# Mutants of a minibinder against HspQ

The target was heat shock protein HspQ from Candidatus Marinimicrobia.

Target sequence: MAYKFKIGHVVHHQRYDYFGVIFHADEVCRAEDRWYYRNRTQPTRQQPWYNVLVDGGSETYVAEENLEFDRTGKRIVHPMLNQMFLSYHDGRYFEMSLN

Starting binder: NEVRKKLAKMKKEKKLSIKEIKEAAKLISENAGDYDDEDGYGGNLASYFYFLYKLIVKKTPLSKKEIKKILSKYFSKSIIERFIDNQ

In silico complex, binder last:
Amino acid sequence: MAYKFKIGHVVHHQRYDYFGVIFHADEVCRAEDRWYYRNRTQPTRQQPWYNVLVDGGSETYVAEENLEFDRTGKRIVHPMLNQMFLSYHDGRYFEMSLN
Amino acid sequence: NEVRKKLAKMKKEKKLSIKEIKEAAKLISENAGDYDDEDGYGGNLASYFYFLYKLIVKKTPLSKKEIKKILSKYFSKSIIERFIDNQ
Repeated sequence: MAYKFKIGHVVHHQRYDYFGVIFHADEVCRAEDRWYYRNRTQPTRQQPWYNVLVDGGSETYVAEENLEFDRTGKRIVHPMLNQMFLSYHDGRYFEMSLN
Repeated sequence: NEVRKKLAKMKKEKKLSIKEIKEAAKLISENAGDYDDEDGYGGNLASYFYFLYKLIVKKTPLSKKEIKKILSKYFSKSIIERFIDNQ
């Protein structure tokens, strides 16, 4: 499947109105059914799903359809952000030292 | 947070020992919660696991098979498949 977002992209969750940074992606939802059906919504599994460092220090797993590119340029605050990423430009964080 | 401190220390090291990897894996498995839901209220298991995996790949000569064998003692088959096999 084609991914809309790349690792390091800053994204906005359209439904829950939070911002975050993508750190991993799956071509389809790989969460267990127990987790998938506990959520308020069940976006189709048959799209990309992303692991996101959420501004404020949490993390989540989100369907592509719920995300959009951040257009604000706001700084993301997460304790893992500076561990996993080294630099930022134009809406995306970059992994330099580990790759 | 003890997990983040351990991971930060390991990041600064040039090489990692098997002992350090097992210590980090145990600390993560005992202290990181699984995800709660997709609303943005998750535990830190995924980021800690993935970052540990990347450190192991960068700083050891271990094969993917060897890494999975070590980590399978601490983590479920699901998370290992998801972050190591099903990239």

All structures and effects described here were computed, not measured, with each design judged at its predicted binding interface.

## Histidine in place of Ala46

Histidine in place of Ala46 seemed to enhance predicted affinity, and this mutant became the best design so far. In the binder's third helix, Ala46 had packed against the target's Phe23 and made a backbone hydrogen bond to its Glu59. Histidine kept only the hydrogen bond, so the local contacts did not explain the gain. It may have come from the binder's nearby loop, where Tyr35 now touched the target's Thr60 and the Asp36 backbone bonded to the target's Trp35 and Arg38.

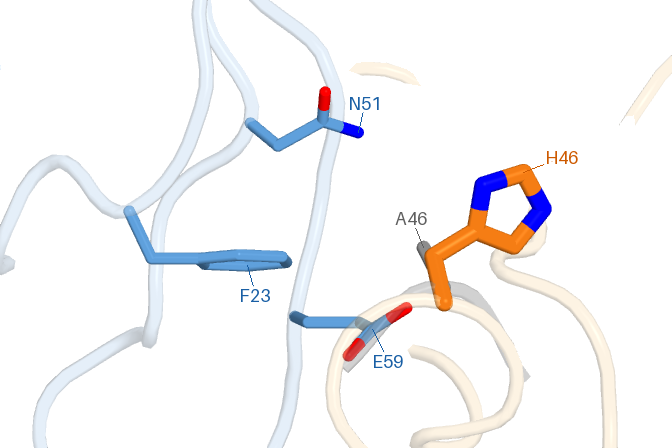
Histidine in place of Ala46 beside the target's Phe23, Asn51 and Glu59, with the old side chain gray, the new one orange and target residues blue. Here and below, any dashes link polar atoms that lie close in one sampled model; only those that persist from model to model count as bonds in the text.

## Serine in place of Phe51, tryptophan in place of Phe83

With serine in place of Phe51 and tryptophan in place of Phe83, the mutant was predicted to bind less strongly than the best design so far. From the third helix, Phe51 had lain against the target's Met80, Gln83 and Met84, a largely nonpolar patch that serine hardly reached. Tryptophan, in the fifth helix, kept contact with the target's His24 and Asn51 and added its Phe23. The lost aromatic packing at position 51 was the likelier cause.

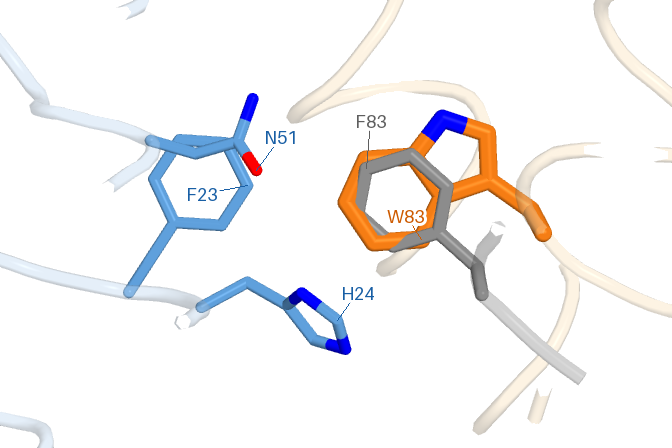
Tryptophan in place of Phe83, with the target's Phe23, His24 and Asn51.

## Methionine in place of Lys11, histidine in place of Glu38

Methionine in place of Lys11 and histidine in place of Glu38 greatly weakened predicted binding. The binder's Glu38 had anchored its loop, hydrogen bonding to the target's His13 and Asn66, packing against Tyr16 and Val62, and bonding through its backbone to Tyr18 and Asn39. Histidine merely grazed the target's Ser58. In the first helix, methionine exchanged lysine's hydrogen bonds to the target backbone for packing on the target's Met96 and Leu98. Losing the glutamate network probably mattered more, though neither mutation was tested alone.

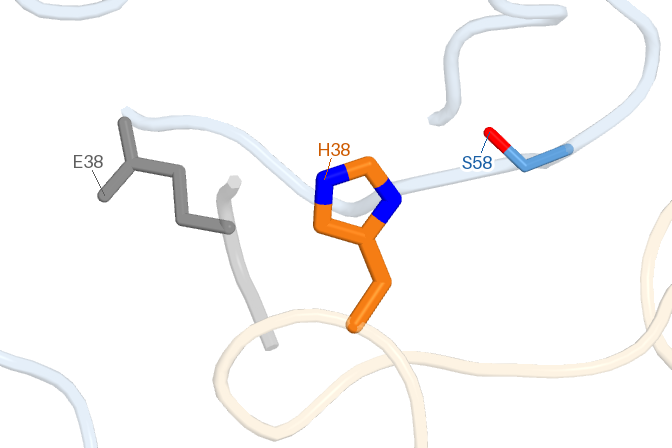
Histidine in place of Glu38 near the target's Ser58, with the old binder laid onto the new pose.

## Alanine in place of Asp36, glutamate in place of Arg82

The computed effect of alanine in place of Asp36 with glutamate in place of Arg82 was strongly unfavorable. Alanine lost the loop aspartate's salt bridge and backbone bond to the target's Arg38. In the fifth helix, glutamate still packed against the target's Arg30, as arginine had, but brought a negative charge close to the target's Asp26. That repulsion plausibly contributed.

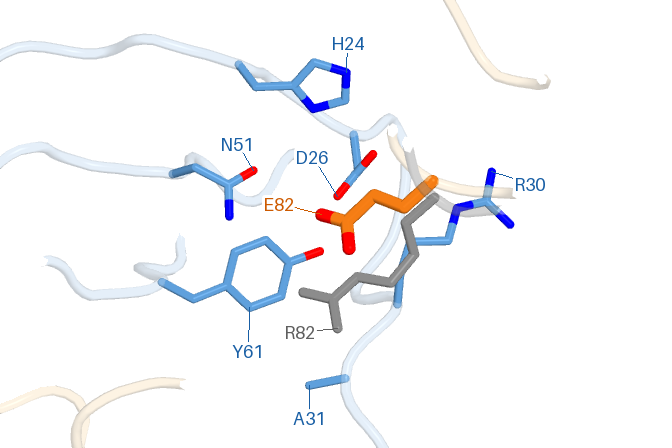
Glutamate in place of Arg82, with the target's His24, Asp26, Arg30, Ala31, Asn51 and Tyr61.

## Histidine in place of Phe51, tryptophan in place of Arg82

Histidine in place of Phe51 and tryptophan in place of Arg82 yielded a far looser binder in the prediction. Histidine touched the same target residues as phenylalanine, but its polar ring may have suited the methionines less well. Tryptophan added hydrogen bonds to the target's Asp26 and Asn51 and packing on Ala31 and Tyr61. Meanwhile, the binder's Glu38 lost its hold on the target's His13 and Tyr16, so the local gains may have come at the loop's expense.

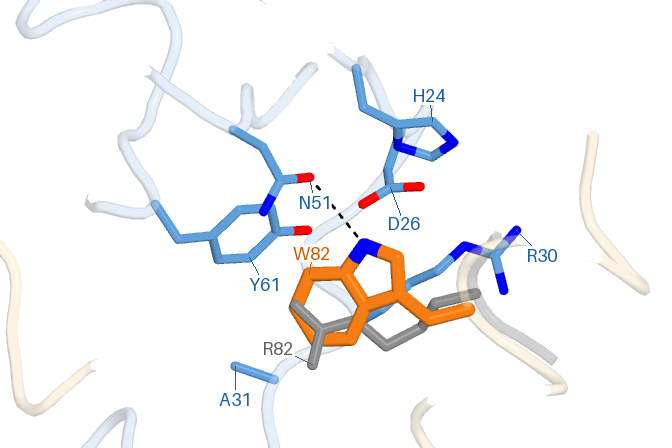
Tryptophan in place of Arg82, with the target's His24, Asp26, Arg30, Ala31, Asn51 and Tyr61.

## Glutamine in place of Asn44, glutamate in place of Gln87

Glutamine in place of Asn44 and glutamate in place of Gln87 appeared to hurt modelled binding. Asn44, in the loop, had hydrogen bonded to the target's His78 and Gly57 backbone. Glutamine offered the same amide but made neither bond, suggesting that a longer side chain fitted poorly. The binder's last residue, at position 87, had little target contact in either form.

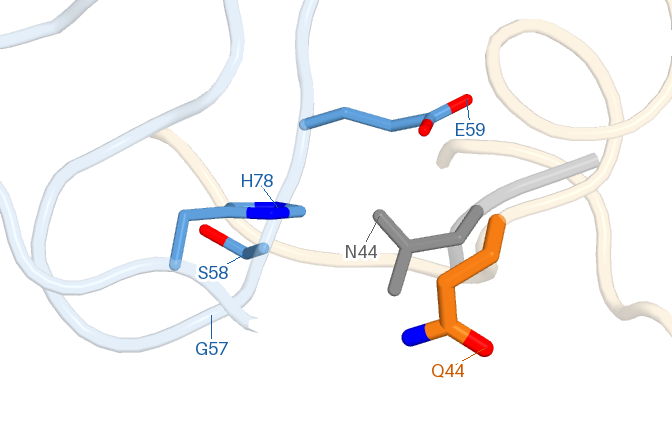
Glutamine in place of Asn44, with the target's Gly57, Ser58, Glu59 and His78.

## Arginine in place of Ser47

Arginine in place of Ser47 seemed to diminish predicted affinity sharply. This third-helix serine had packed against the target's Phe23 and bonded to its Glu59 through both backbone and side chain. Arginine formed a salt bridge with that glutamate and also reached the target's Leu53, Gly57, His78 and Met80. However, the binder's Asp36 lost its bonds to the target's Arg38, and the binder's Glu38 lost its bond to the target's His13. The extra bulk probably disturbed how the loop sat.

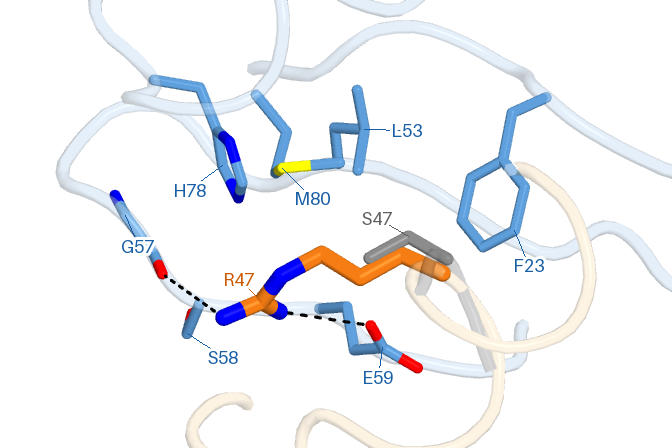
Arginine in place of Ser47, with the target's Phe23, Leu53, Gly57, Ser58, Glu59, His78 and Met80.

## Lysine in place of Arg4, methionine in place of Asn44

The mutant with lysine in place of Arg4 and methionine in place of Asn44 was expected to bind less strongly than the best design so far. In the first helix, arginine had covered the target's Pro79 and Met80, whereas lysine reached only the proline. Methionine traded asparagine's hydrogen bonds for packing on the target's Ser58, His78 and Met80. Either mutation could have been responsible.

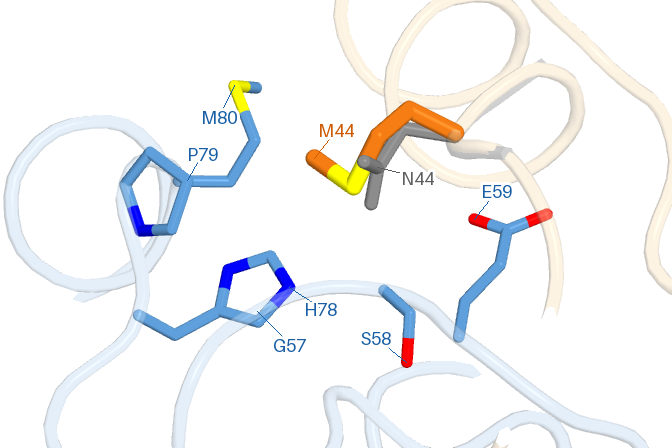
Methionine in place of Asn44, with the target's Gly57, Ser58, Glu59, His78, Pro79 and Met80.

## Tyrosine in place of Asn44, phenylalanine in place of Ser47

Tyrosine in place of Asn44 and phenylalanine in place of Ser47 severely weakened computed binding. Tyrosine replaced asparagine's bonds with one to the target's Ser58 backbone. Phenylalanine gained the target's Leu53, Met80 and Met84 but gave up serine's side-chain bond to Glu59. The binder's Glu38 again lost packing on the target's His13 and Tyr16, consistent with large residues here unsettling the loop.

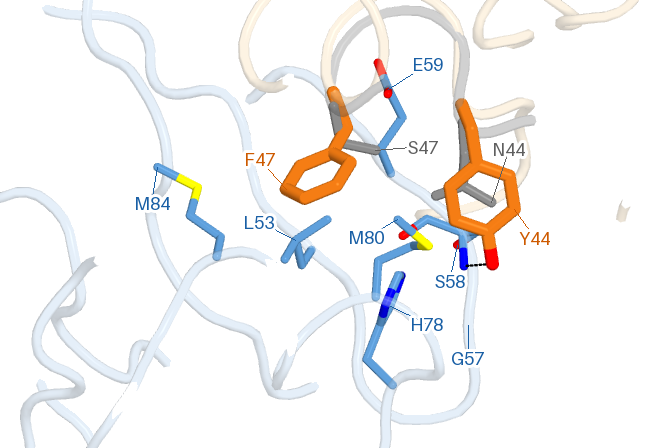
Phenylalanine in place of Ser47 and tyrosine in place of Asn44, with the target's Leu53, Gly57, Ser58, Glu59, His78, Met80 and Met84.

## Serine in place of Gly33, leucine in place of Asp37

The predicted effect of serine in place of Gly33 with leucine in place of Asp37 was favorable, and both loop mutations were carried forward. Position 33 made no lasting target contact before or after. Leucine kept aspartate's backbone bond to the target's Thr60 and added packing against its Arg38 and Asn39. The binder's Gly42 and Leu45 gained backbone bonds to the target's Glu59, while the binder's Asn44 lost its hydrogen bonds. Leucine's packing was a plausible cause, though serine may have helped shape the loop.

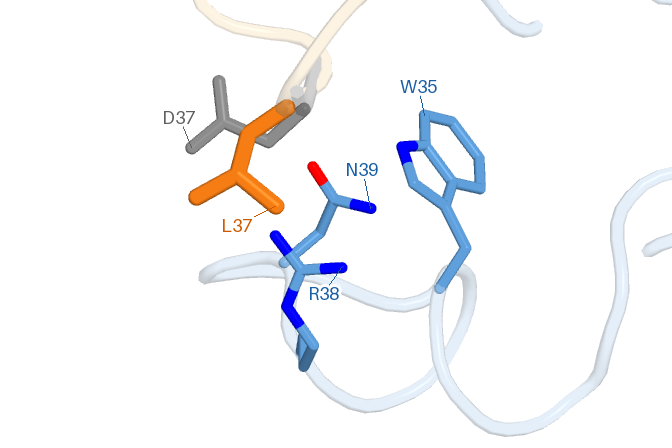
Leucine in place of Asp37, with the target's Trp35, Arg38 and Asn39.

## Phenylalanine in place of Lys11, asparagine in place of Tyr50

Phenylalanine in place of Lys11 and asparagine in place of Tyr50 gave a binder modelled as looser than the best design so far. Phenylalanine still touched the target's Met96 but could not reproduce lysine's hydrogen bond to the target's Gln83 backbone. In the third helix, asparagine kept the target's Phe23 and reached Met84 but lost tyrosine's packing on His24. Both losses may have counted.

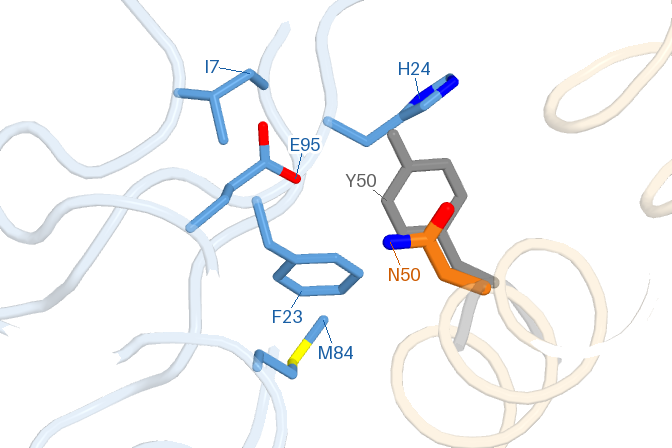
Asparagine in place of Tyr50, with the target's Ile7, Phe23, His24, Met84 and Glu95.

## Threonine in place of Asp39

Threonine in place of Asp39 seemed not to matter for predicted binding and was not kept. Both residues packed from the loop against the target's Tyr16, so the charge appeared dispensable. The binder's Asn44 regained its hydrogen bonds while Gly42 and Leu45 lost theirs, suggesting that the two loop arrangements were roughly equivalent.

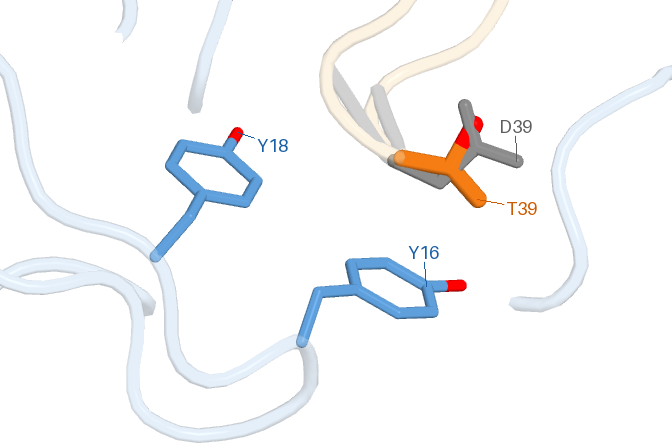
Threonine in place of Asp39, with the target's Tyr16 and Tyr18.

## Glutamate in place of Lys22, threonine in place of Asp39

Glutamate in place of Lys22 and threonine in place of Asp39 seemed to leave computed affinity intact, and neither was kept. Threonine behaved as it had alone. Position 22, in the second helix, had no sustained target contact with either charge, which probably explained why the reversal made little difference.

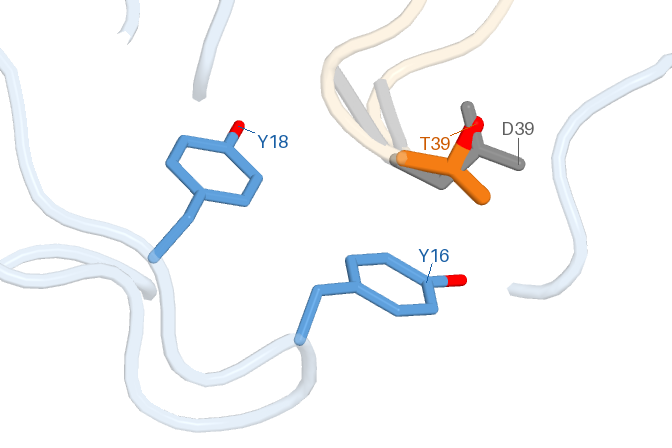
Threonine in place of Asp39 in the double mutant, with the target's Tyr16 and Tyr18.

## Lysine in place of Asp36, alanine in place of Lys58

With lysine in place of Asp36 and alanine in place of Lys58, the mutant was predicted to bind more strongly, and it became the best design so far. Lysine kept the backbone bond to the target's Trp35 but lost the salt bridge to its Arg38. Alanine, in the third helix, still packed on the target's Leu98 but no longer bonded to its backbone. These losses did not explain the gain, although the binder's Tyr50 did acquire a hydrogen bond to the target's Glu95.

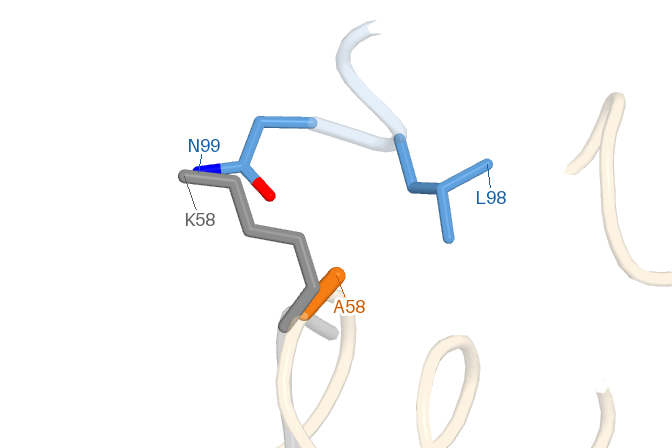
Alanine in place of Lys58, with the target's Leu98 and Asn99.

## Arginine in place of Glu38, glutamine in place of Asn86

Arginine in place of Glu38 and glutamine in place of Asn86 weakened modelled binding. Arginine lost the whole glutamate network and only brushed the target's Arg38 and Asn39, while the binder's Leu37 lost its bond to the target's Thr60. Near the binder's C-terminus, glutamine added a hydrogen bond to the target's Asp26, which apparently could not compensate.

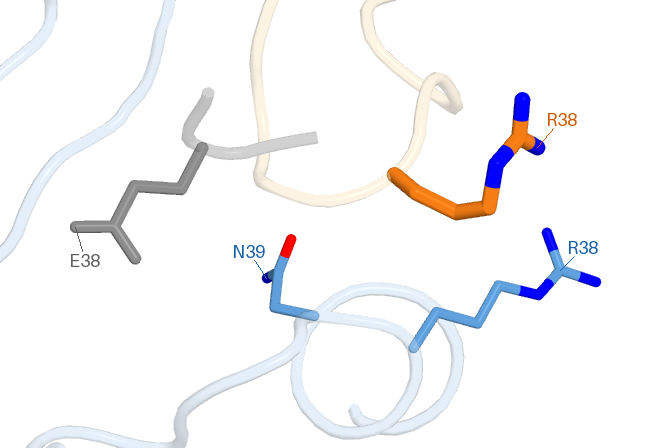
Arginine in place of Glu38 near the target's Arg38 and Asn39, with the old binder laid onto the new pose.

## Glutamate in place of Lys36, arginine in place of Glu38

The expected effect on binding of glutamate in place of Lys36 with arginine in place of Glu38 was unfavorable. The new glutamate packed against and hydrogen bonded to the target's Trp35. Arginine again forfeited the Glu38 network, this time landing near the like-charged Arg40 of the target, and the binder's Tyr35 lost its packing. Loss of the loop's anchor was the likeliest explanation.

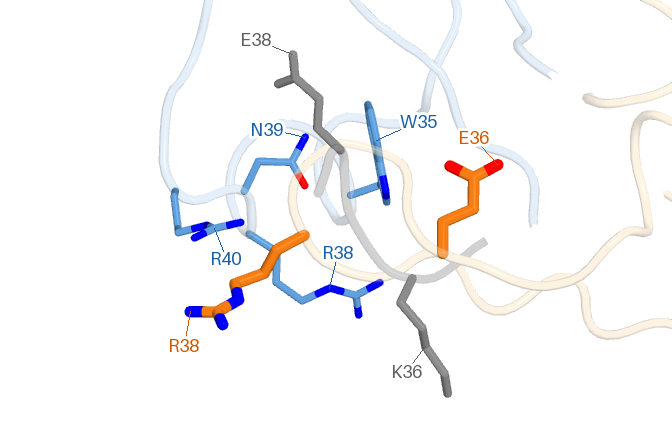
Arginine in place of Glu38 and glutamate in place of Lys36 near the target's Trp35, Arg38, Asn39 and Arg40, with the old binder laid onto the new pose.

## Phenylalanine in place of Leu37, isoleucine in place of Leu55

Phenylalanine in place of Leu37 and isoleucine in place of Leu55 yielded a binder predicted to be about equivalent to the best design so far, and neither was kept. Phenylalanine retained contact with the target's Arg38 and Thr60 but not Asn39. In the third helix, isoleucine had only slight contact with the target's Leu98, where leucine had packed. Small gains by the binder's Tyr35 and Lys36 may have offset these losses.

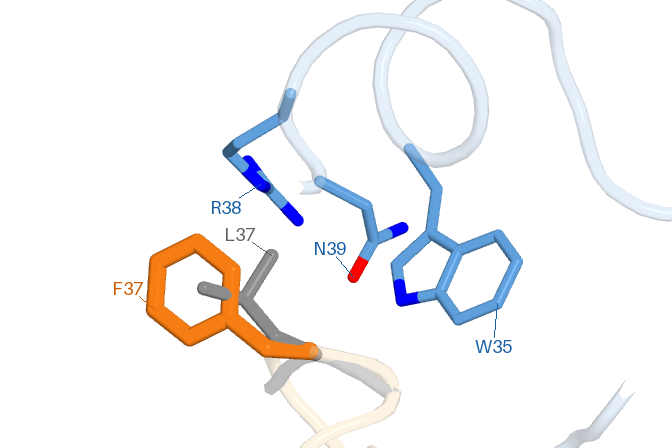
Phenylalanine in place of Leu37, with the target's Trp35, Arg38 and Asn39.

## The final design and the target's preferences

The best design overall carried Ser33, Lys36, Leu37, His46 and Ala58. It was predicted to bind far better than the starting binder, with a confidently modelled interface.

Final binder: NEVRKKLAKMKKEKKLSIKEIKEAAKLISENASDYKLEDGYGGNLHSYFYFLYKLIVAKTPLSKKEIKKILSKYFSKSIIERFIDNQ

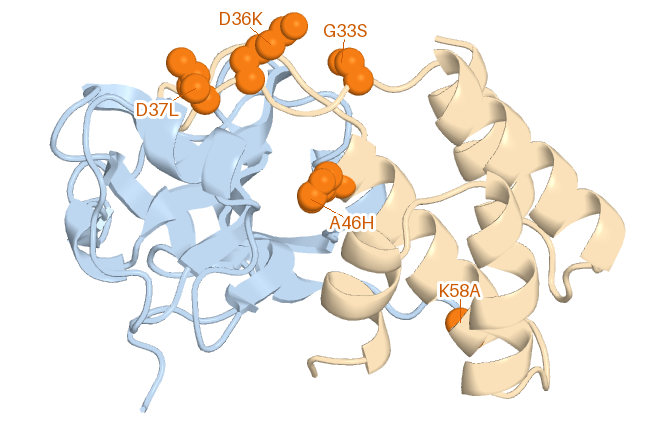
The final complex, with the target pale blue, the binder pale orange and side chains that differ from the start as orange spheres.

The predictions favored an interface carried by the binder's loop and third helix. In the loop, they favored glutamate at position 38, bonded to the target's His13 and Asn66, and a hydrophobic residue at 37 against the target's Arg38. Backbone bonds from the loop and the start of the helix held the target's Ser58, Glu59 and Thr60. Along the helix, they favored histidine over alanine at 46, a small polar residue at 47, and aromatic rings at 50 and 51 against the target's Phe23, His24, Met80 and Met84. Arg4, Lys11 and Arg82 of the binder also seemed worth keeping, though each was changed only in double mutants. Positions 22 and 39 tolerated the substitutions tried.

The predictions disfavored histidine or arginine at 38, bulk at 47, longer residues at 44, polar residues at 51 and a negative charge beside the target's Asp26. Extra contacts at one position repeatedly failed to help when the binder's Glu38 lost part of its hold.